A nanobody against a SnoaL-like protein

The starting design is a nanobody set against a SnoaL-like domain-containing protein from an Actinomycetes bacterium. Every structure and outcome here is a prediction, and none has been checked by experiment.

Target: MTAEFSAVEAARECLDMIQAFDIAGAAGRFAPEGVLELPMRPEPLPRQLRGADIEKFMRLLPKLFARLDFVERRYHQSTTPTSAVVEYRGDAVTHTGKPYLNTYIGVFEFDDQGRVLLWREYFDPLVLQQTFAD

Starting nanobody: QVQLVETGGGSVQAGDSLTLSCAASERISKLYAIGWYRQVPGKEREPVAALIIPFDYDNYADSVEGRFTISRDNAKNTMYLRMSSLKPEDTAVYYCAAKKDVTPSGGEYYWGQGTQVTVSS

Here is the predicted structure of the unmutated complex.
Amino acid sequence: MTAEFSAVEAARECLDMIQAFDIAGAAGRFAPEGVLELPMRPEPLPRQLRGADIEKFMRLLPKLFARLDFVERRYHQSTTPTSAVVEYRGDAVTHTGKPYLNTYIGVFEFDDQGRVLLWREYFDPLVLQQTFAD
Amino acid sequence: QVQLVETGGGSVQAGDSLTLSCAASERISKLYAIGWYRQVPGKEREPVAALIIPFDYDNYADSVEGRFTISRDNAKNTMYLRMSSLKPEDTAVYYCAAKKDVTPSGGEYYWGQGTQVTVSS
């Protein structure tokens, strides 16, 4: 790890890009072998996304939400310098005006060039389903 | 209870196309997800394609990406699997599946009876 790299700052930038709907920027942070992982996904959503599928999935966000904010962020630096964990809340509204309020944990791992090797995102899948079911 | 009935299976040659249909007893637009699975004798049933209805998001197994397309016709209450560039390894019994809603433990899957697809060299 270089003395200038901050895993916490890199994770913050990823969240900021998503919040701004800069999907190309966020997807572009991944290393070629990088993985977006969704352990709590309701099947048949994929558990792991790689390559072009990462951007394809992330492009759902501006289609689903008129506004998406990540608030109450708490960053935890791992003992591994290239890894961080973020606790945060999703505070969003759909294009039909329905509120979406969820709780997240994001686990981030970065390569020696600061690119994302793993972004593992935990969330409540029932909140997601209920927001879009009716 | 969601009832699903597949049609359109049969025998074809490698390189051919085939479209499977699945009629649903409930409105497809009200479901969480629809999908297609397949099973070769002696192996576990494996996912082929899925469409998450509220997200209009499709995904595919790596082995069929670019060749198969899942779709639906809400007016006919029918889902489809269009299979092109078929290969002998696509030979299997194909099942349509639906998930009405989800829970943290996974939600309930409903299955059709299956339709045989055979692809000869």
């Amino acid at each position: 790890m270089t003395a200038e790299f901050s895993a916490v700052e890199a994770a913050r930038e990823c969240l900021d890009m998503i919040q701004a709907f800069d999907i190309a920027g966020a997807a572009g942070r991944f290393a070629p072998e990088g993985v977006l992982e969704l352990p709590m996904r309701p099947e048949p959503l994929p558990r792991q996304l790689r390559g072009a599928d990462i951007e394809k999935f992330m492009r759902l966000l501006p289609k689903l939400f008129a506004r998406l904010d990540f608030v109450e962020r708490r960053y935890h630096q791992s003992t591994t310098p290239t890894s961080a964990v973020v606790e945060y809340r999703g505070d969003a509204v759909t294009h039909t005006g329905k509120p979406y309020l969820n709780t997240y944990i994001g686990v981030f791992e970065f390569d020696d060039q600061g690119r994302v090797l793993l972004w593992r995102e935990y969330f409540d899948p029932l909140v997601l389903q209920q927001t879009f079911a009716d | 209870q969601v009832q699903l009935v597949e049609t359109g299976g049969g025998s074809v040659q490698a390189g051919d196309s085939l479209t499977l249909s699945c009629a649903a007893s409930e409105r497809i637009s009200k479901l969480y997800a629809i999908g297609w699975y397949r099973q070769v004798p002696g192996k576990e049933r494996e996912p082929v394609a899925a469409l998450i209805i509220p997200f209009d998001y499709d995904n595919y197994a790596d082995s069929v990406e670019g060749r198969f397309t899942i779709s639906r016709d809400n007016a006919k209450n029918t889902m489809y699997l269009r299979m092109s560039s078929l290969k002998p390894e696509d030979t299997a019994v194909y099942y349509c599946a639906a998930k009405k809603d989800v829970t943290p433990s996974g939600g309930e899957y409903y299955w059709g009876q299956g339709t045989q697809v055979t692809v000869s060299s």

Residues are numbered sequentially along each chain, not by an antibody scheme. The nanobody's Tyr32, Ala33, Ala50 and Ile52 gather around Pro44 in a target loop, while Tyr32, Lys99 and Asn59 hydrogen-bond to that loop's backbone. In CDR2, Phe55 and Tyr57 cover a largely hydrophobic patch that includes the target's Leu45, Phe57, Leu60 and Leu64, and Asp58 forms a salt bridge with the target's Lys56. In CDR3, Val102 rests on the target's Pro42 and Gln129.

Each mutant is made from, and compared with, the best design so far, called the template.

1. What does Pro104→Val do in CDR3? The mutant outperforms the starting design in silico and becomes the template. Proline has no steady partner, whereas valine packs against the target's Met40 and Pro125, and neighbouring Thr103 gains a backbone hydrogen bond to the target's Glu43. A less constrained backbone may let the loop settle closer.

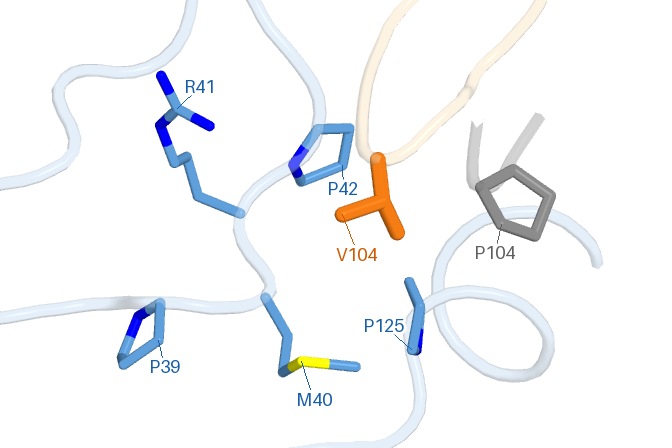
Pro104→Val near Met40 and Pro125, with the old binder laid onto the new pose, the old side chain gray, the new one orange and target residues blue. These views use one predicted model apiece and draw its polar contacts as dashes; only those that persist from model to model count as bonds in the text.

2. How do Asp58→Trp in CDR2 and Val102→Asn in CDR3 fare together? The predicted effect is strongly negative. No reliable pose emerges. Tryptophan cannot keep the salt bridge to the target's Lys56, and polar asparagine seems ill suited to replace valine against the target's Pro42, but either swap could be responsible.

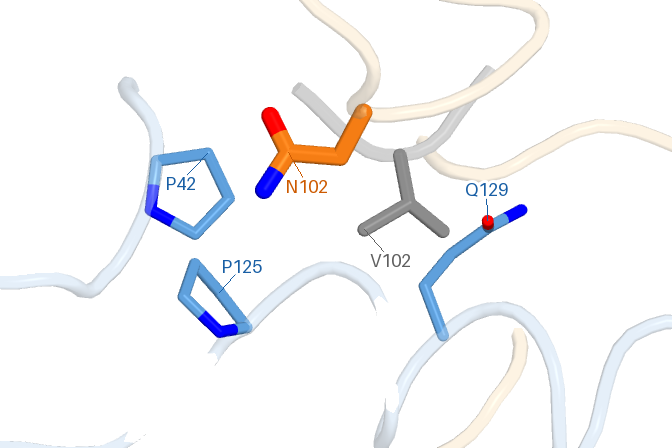
Val102→Asn, with the target's Pro42, Pro125 and Gln129.

3. What about Asn59→Val in CDR2 with Val104→Trp in CDR3? This mutant is less likely to bind, by the model. Tryptophan reaches more of the target, including the backbone of Met40 and Arg41, and Val59 touches the target's Pro46. Yet positions 32, 59 and 99 all lose their hydrogen bonds to the target loop, which the added packing apparently cannot offset.

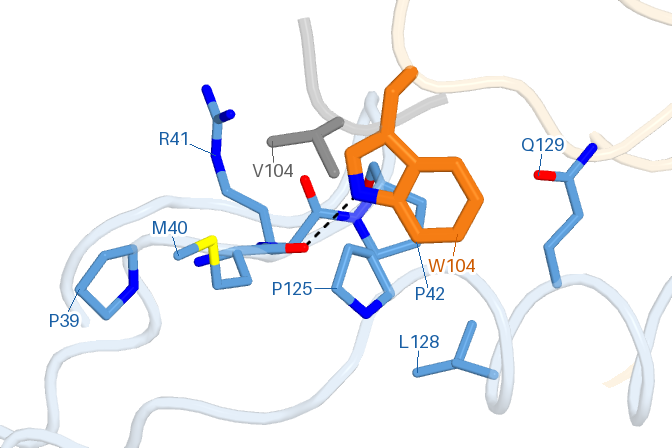
Val104→Trp, with the target's Met40, Arg41, Pro42, Pro125, Leu128 and Gln129.

4. What happens with Asn59→Gly alone? It underperforms badly in silico. The complex can no longer be placed with confidence. Glycine has no amide side chain to bond with the backbone of the target's Pro44, and its flexibility may also loosen CDR2.

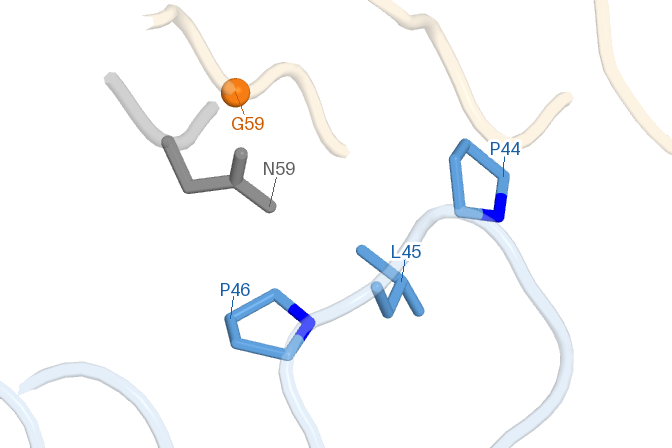
Asn59→Gly, with the target's Pro44, Leu45 and Pro46.

5. How does Val102→Leu in CDR3 compare? The predicted effect is positive, and this mutant is the new template. Leucine keeps valine's contacts with the target's Pro42 and Gln129 and extends to Phe132. That longer hydrophobic reach seems to outweigh losses elsewhere, including Thr103's backbone hydrogen bond.

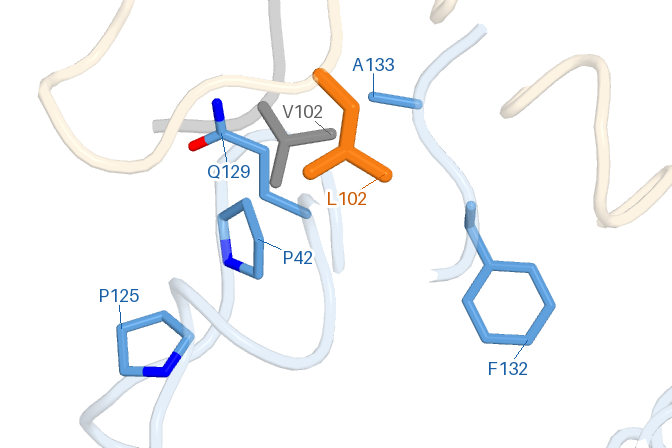
Val102→Leu, with the target's Pro42, Gln129 and Phe132.

6. What follows from Phe55→Ile and Tyr57→Lys, both in CDR2? By the model, the mutant is far less likely to bind. Its pose is too uncertain to read. Both rings over the target's hydrophobic patch are gone, replaced by a smaller side chain and a charged one, the latter probably unwelcome beside the target's Lys56.

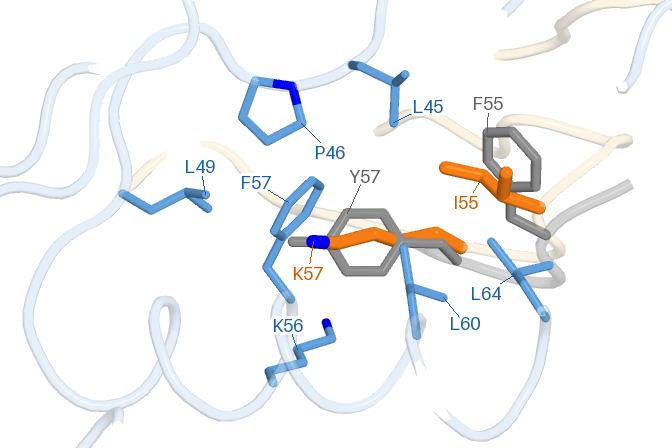
Phe55→Ile and Tyr57→Lys laid onto the earlier design's pose, with the target's Leu45, Lys56, Phe57, Leu60 and Leu64.

7. And Tyr57→Trp by itself? The mutant underperforms by a wide margin in silico. No dependable pose is found. Tyrosine fits among the target's Pro46, Lys56, Phe57 and Leu60, and the larger double ring may not, so being aromatic appears insufficient.

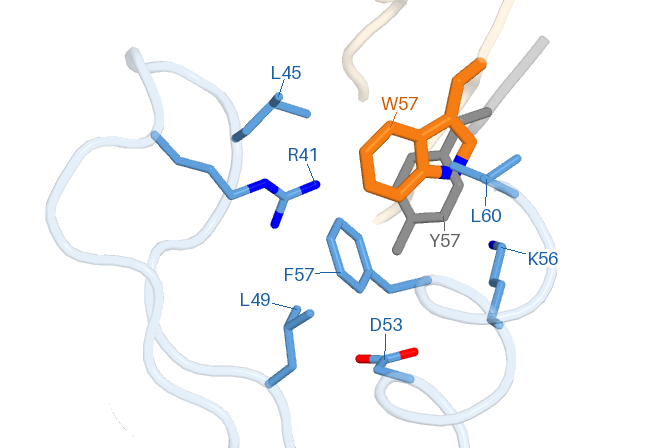
Tyr57→Trp, with the target's Lys56, Phe57 and Leu60.

8. What comes of Pro54→Lys in CDR2 with Asp101→Lys in CDR3? The pair outperforms the template in silico and is carried forward. Neither original residue has a steady target contact. Lys54 now lies against the target's Phe132, plausibly through its hydrocarbon stem, while Lys101 remains free. Val104 gains contact with the target's Gln129, although Tyr32 loses its hydrogen bond and Phe55 leaves the target's Leu60. Neither swap can be credited alone.

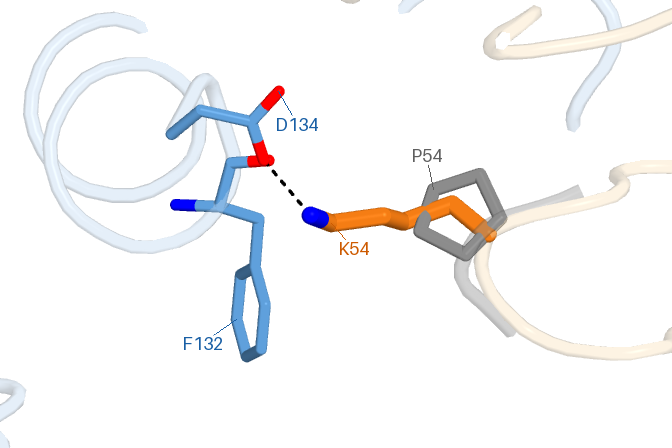
Pro54→Lys, with the target's Phe132 and Asp134.

9. How do Ile52→Phe in CDR2 and Tyr109→Trp in CDR3 perform? Their predicted effect is negative. Phenylalanine touches the target's Pro44 and Leu45 as isoleucine does, but Ala50 and Asn59 lose their hold on Pro44, which suggests crowding. Trp109 trades tyrosine's hydrogen bond to the target's Glu43 for packing on Pro44, and may share the blame.

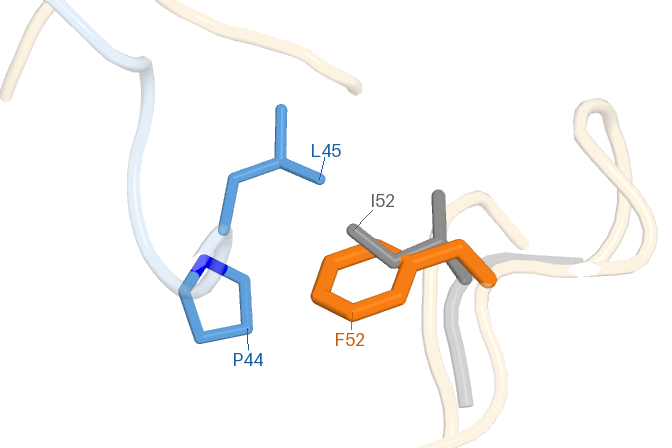
Ile52→Phe, with the target's Pro44 and Leu45.

10. What is the effect of Lys100→Glu with Thr103→Ser in CDR3? The mutant is about level with the template in silico and is not kept. Position 100 has no steady partner with either charge, and serine, like threonine, only grazes the target's Pro42 and Gln129.

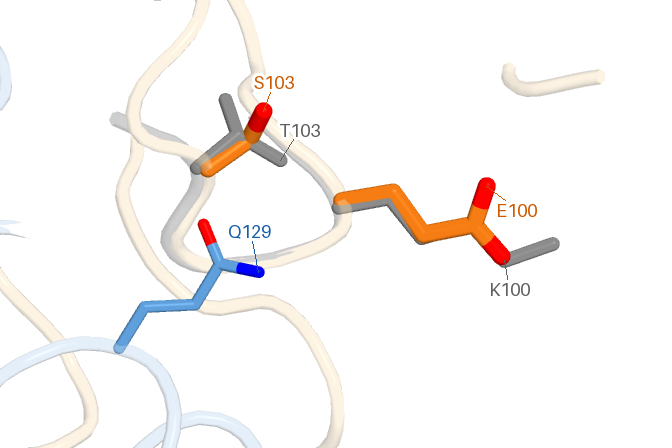
Thr103→Ser and Lys100→Glu, with the target's Gln129.

11. What about Asp56→Tyr with Asn59→Pro in CDR2? Binding is much less likely, by the model. Asp56 only brushes the target's Lys63, and tyrosine finds no lasting contact. Pro59 packs against the target's Leu45 and Pro46 but cannot donate a hydrogen bond. Although the nanobody's Tyr60 takes over the bond to Pro44, Ala50, Phe55 and Tyr57 each give up a contact. The result fits the other losses of Asn59 without isolating its role.

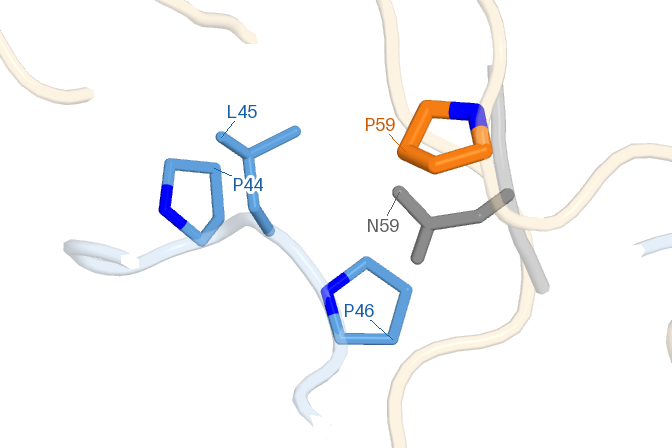
Asn59→Pro, with the target's Pro44, Leu45 and Pro46.

12. How does Tyr32→Val fare in CDR1? The predicted effect is sharply negative. Valine hardly reaches the target's Pro44, on which tyrosine rests. Despite some new contacts elsewhere, Ala50 loses its packing and Asn59 and Lys99 lose their hydrogen bonds, so the ring may hold the target loop in position for all of them.

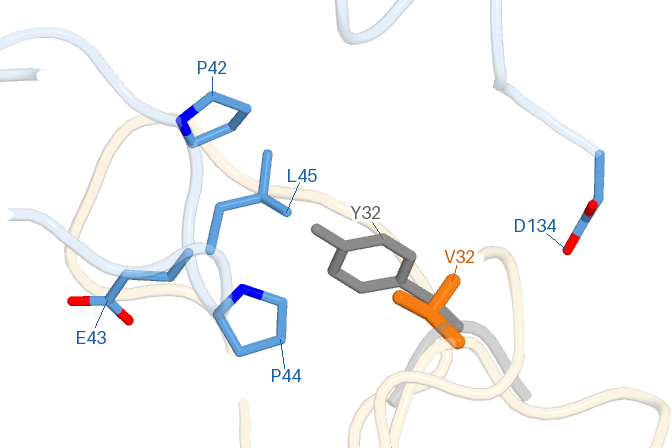
Tyr32→Val, with the target's Pro42, Glu43 and Pro44.

13. What does Thr103→Ser do alone? The predicted effect is neutral, and the template stays. Both side chains merely skim the target's Pro42 and Gln129, so threonine's methyl group seems dispensable. By inference, Lys100→Glu in mutant 10 also matters little.

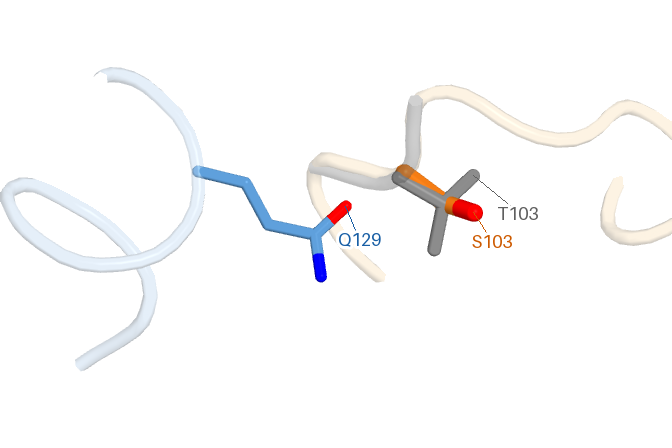
Thr103→Ser, with the target's Gln129.

14. How does Tyr57→Gln compare? In silico it underperforms severely. Glutamine keeps contact with the target's Leu60 and hydrogen-bonds to Arg41, but leaves Pro46, Lys56 and Phe57. Even with an added bond from Tyr32 to the backbone of the target's Glu43, polar contacts apparently cannot replace the ring's broad packing.

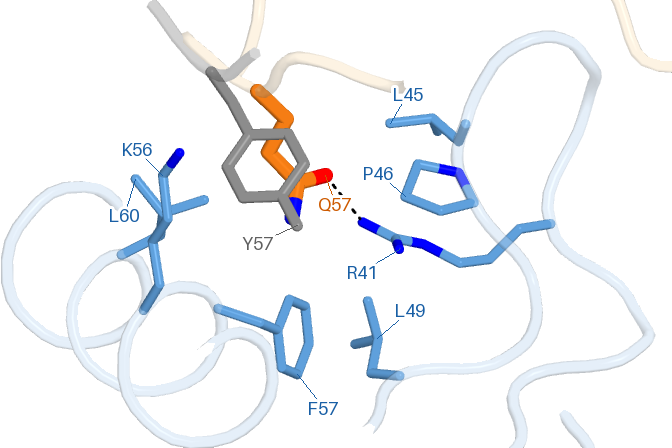
Tyr57→Gln, with the target's Arg41, Pro46, Lys56, Phe57 and Leu60.

15. What happens with Ile52→Tyr? The model finds this mutant far less likely to bind. Tyrosine adds a hydrogen bond to the backbone of the target's Pro44 and reaches Pro46. As with phenylalanine, however, Ala50 and Asn59 lose Pro44, and here Tyr57 also loses Pro46. A ring at this position seems to make contacts at its neighbours' expense.

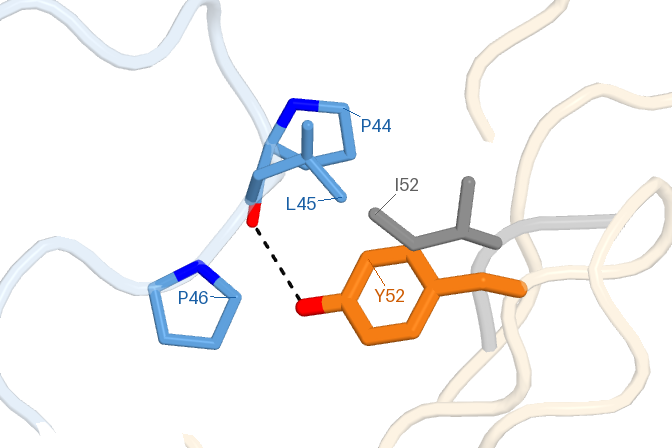
Ile52→Tyr, with the target's Pro44, Leu45 and Pro46.

16. What results from Tyr32→Leu in CDR1 with Phe55→Arg in CDR2? A large negative effect is predicted. No credible pose remains. Leucine removes the ring from the target's Pro44, and arginine brings charge to a site formed by the target's Leu45, Leu64 and Phe132. Either could be enough.

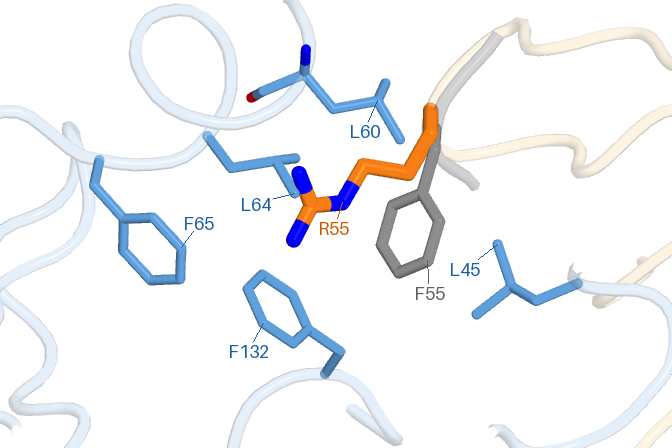
Phe55→Arg laid onto the earlier design's pose, with the target's Leu45, Leu64 and Phe132.

17. And Tyr57→Asp? This mutant heavily underperforms the template in silico. Of tyrosine's target partners, aspartate retains only Leu60, and it forms no salt bridge with Lys56. Asn59 also exchanges its hydrogen bond for contact with the target's Pro46. A short, charged side chain probably leaves this hydrophobic site poorly filled.

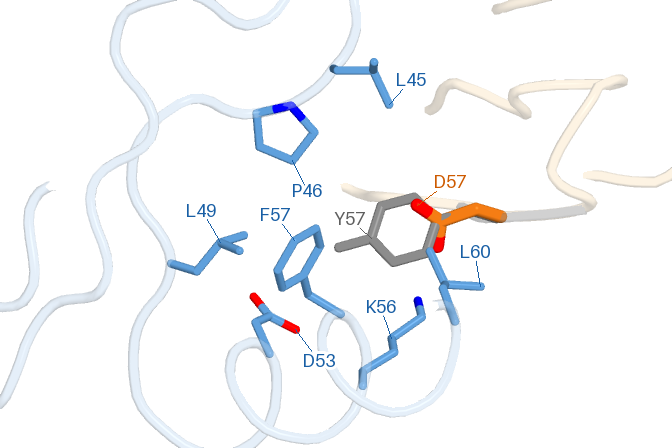
Tyr57→Asp, with the target's Pro46, Lys56, Phe57 and Leu60.

The best design overall is mutant 8, which carries Pro54→Lys, Asp101→Lys, Val102→Leu and Pro104→Val. It far outperforms the starting design in silico, and its interface is predicted with confidence.

Final nanobody: QVQLVETGGGSVQAGDSLTLSCAASERISKLYAIGWYRQVPGKEREPVAALIIKFDYDNYADSVEGRFTISRDNAKNTMYLRMSSLKPEDTAVYYCAAKKKLTVSGGEYYWGQGTQVTVSS

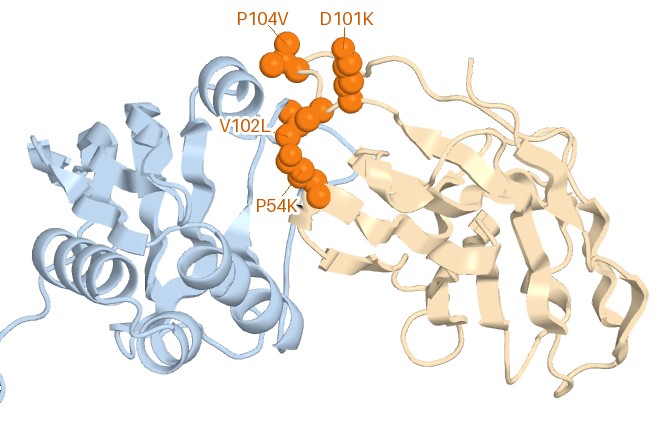
The whole final complex, with the target pale blue, the binder pale orange and the side chains that differ from the start as orange spheres.

The predictions favor a binder that cradles the target's Pro44 with a ring at position 32, the small Ala33 and Ala50, and a compact aliphatic residue at 52. They favor keeping the hydrogen bonds from Asn59 and Lys99 to that loop's backbone and from Tyr109 to the target's Glu43. Over the hydrophobic patch they favor tyrosine specifically at 57, probably with Phe55 and the Asp58 salt bridge, although those two are only changed alongside other swaps.

The predicted gains come at the edge, around the target's Pro125, Gln129 and Phe132, with valine at 104, leucine at 102 and, as a pair, lysines at 54 and 101. Positions 100 and 103 tolerate the swaps tried. The changes to avoid, by the model, are shrinking Tyr32, putting a ring at 52, replacing Asn59 or Tyr57, and adding contacts that cost the existing hydrogen bonds to the target loop.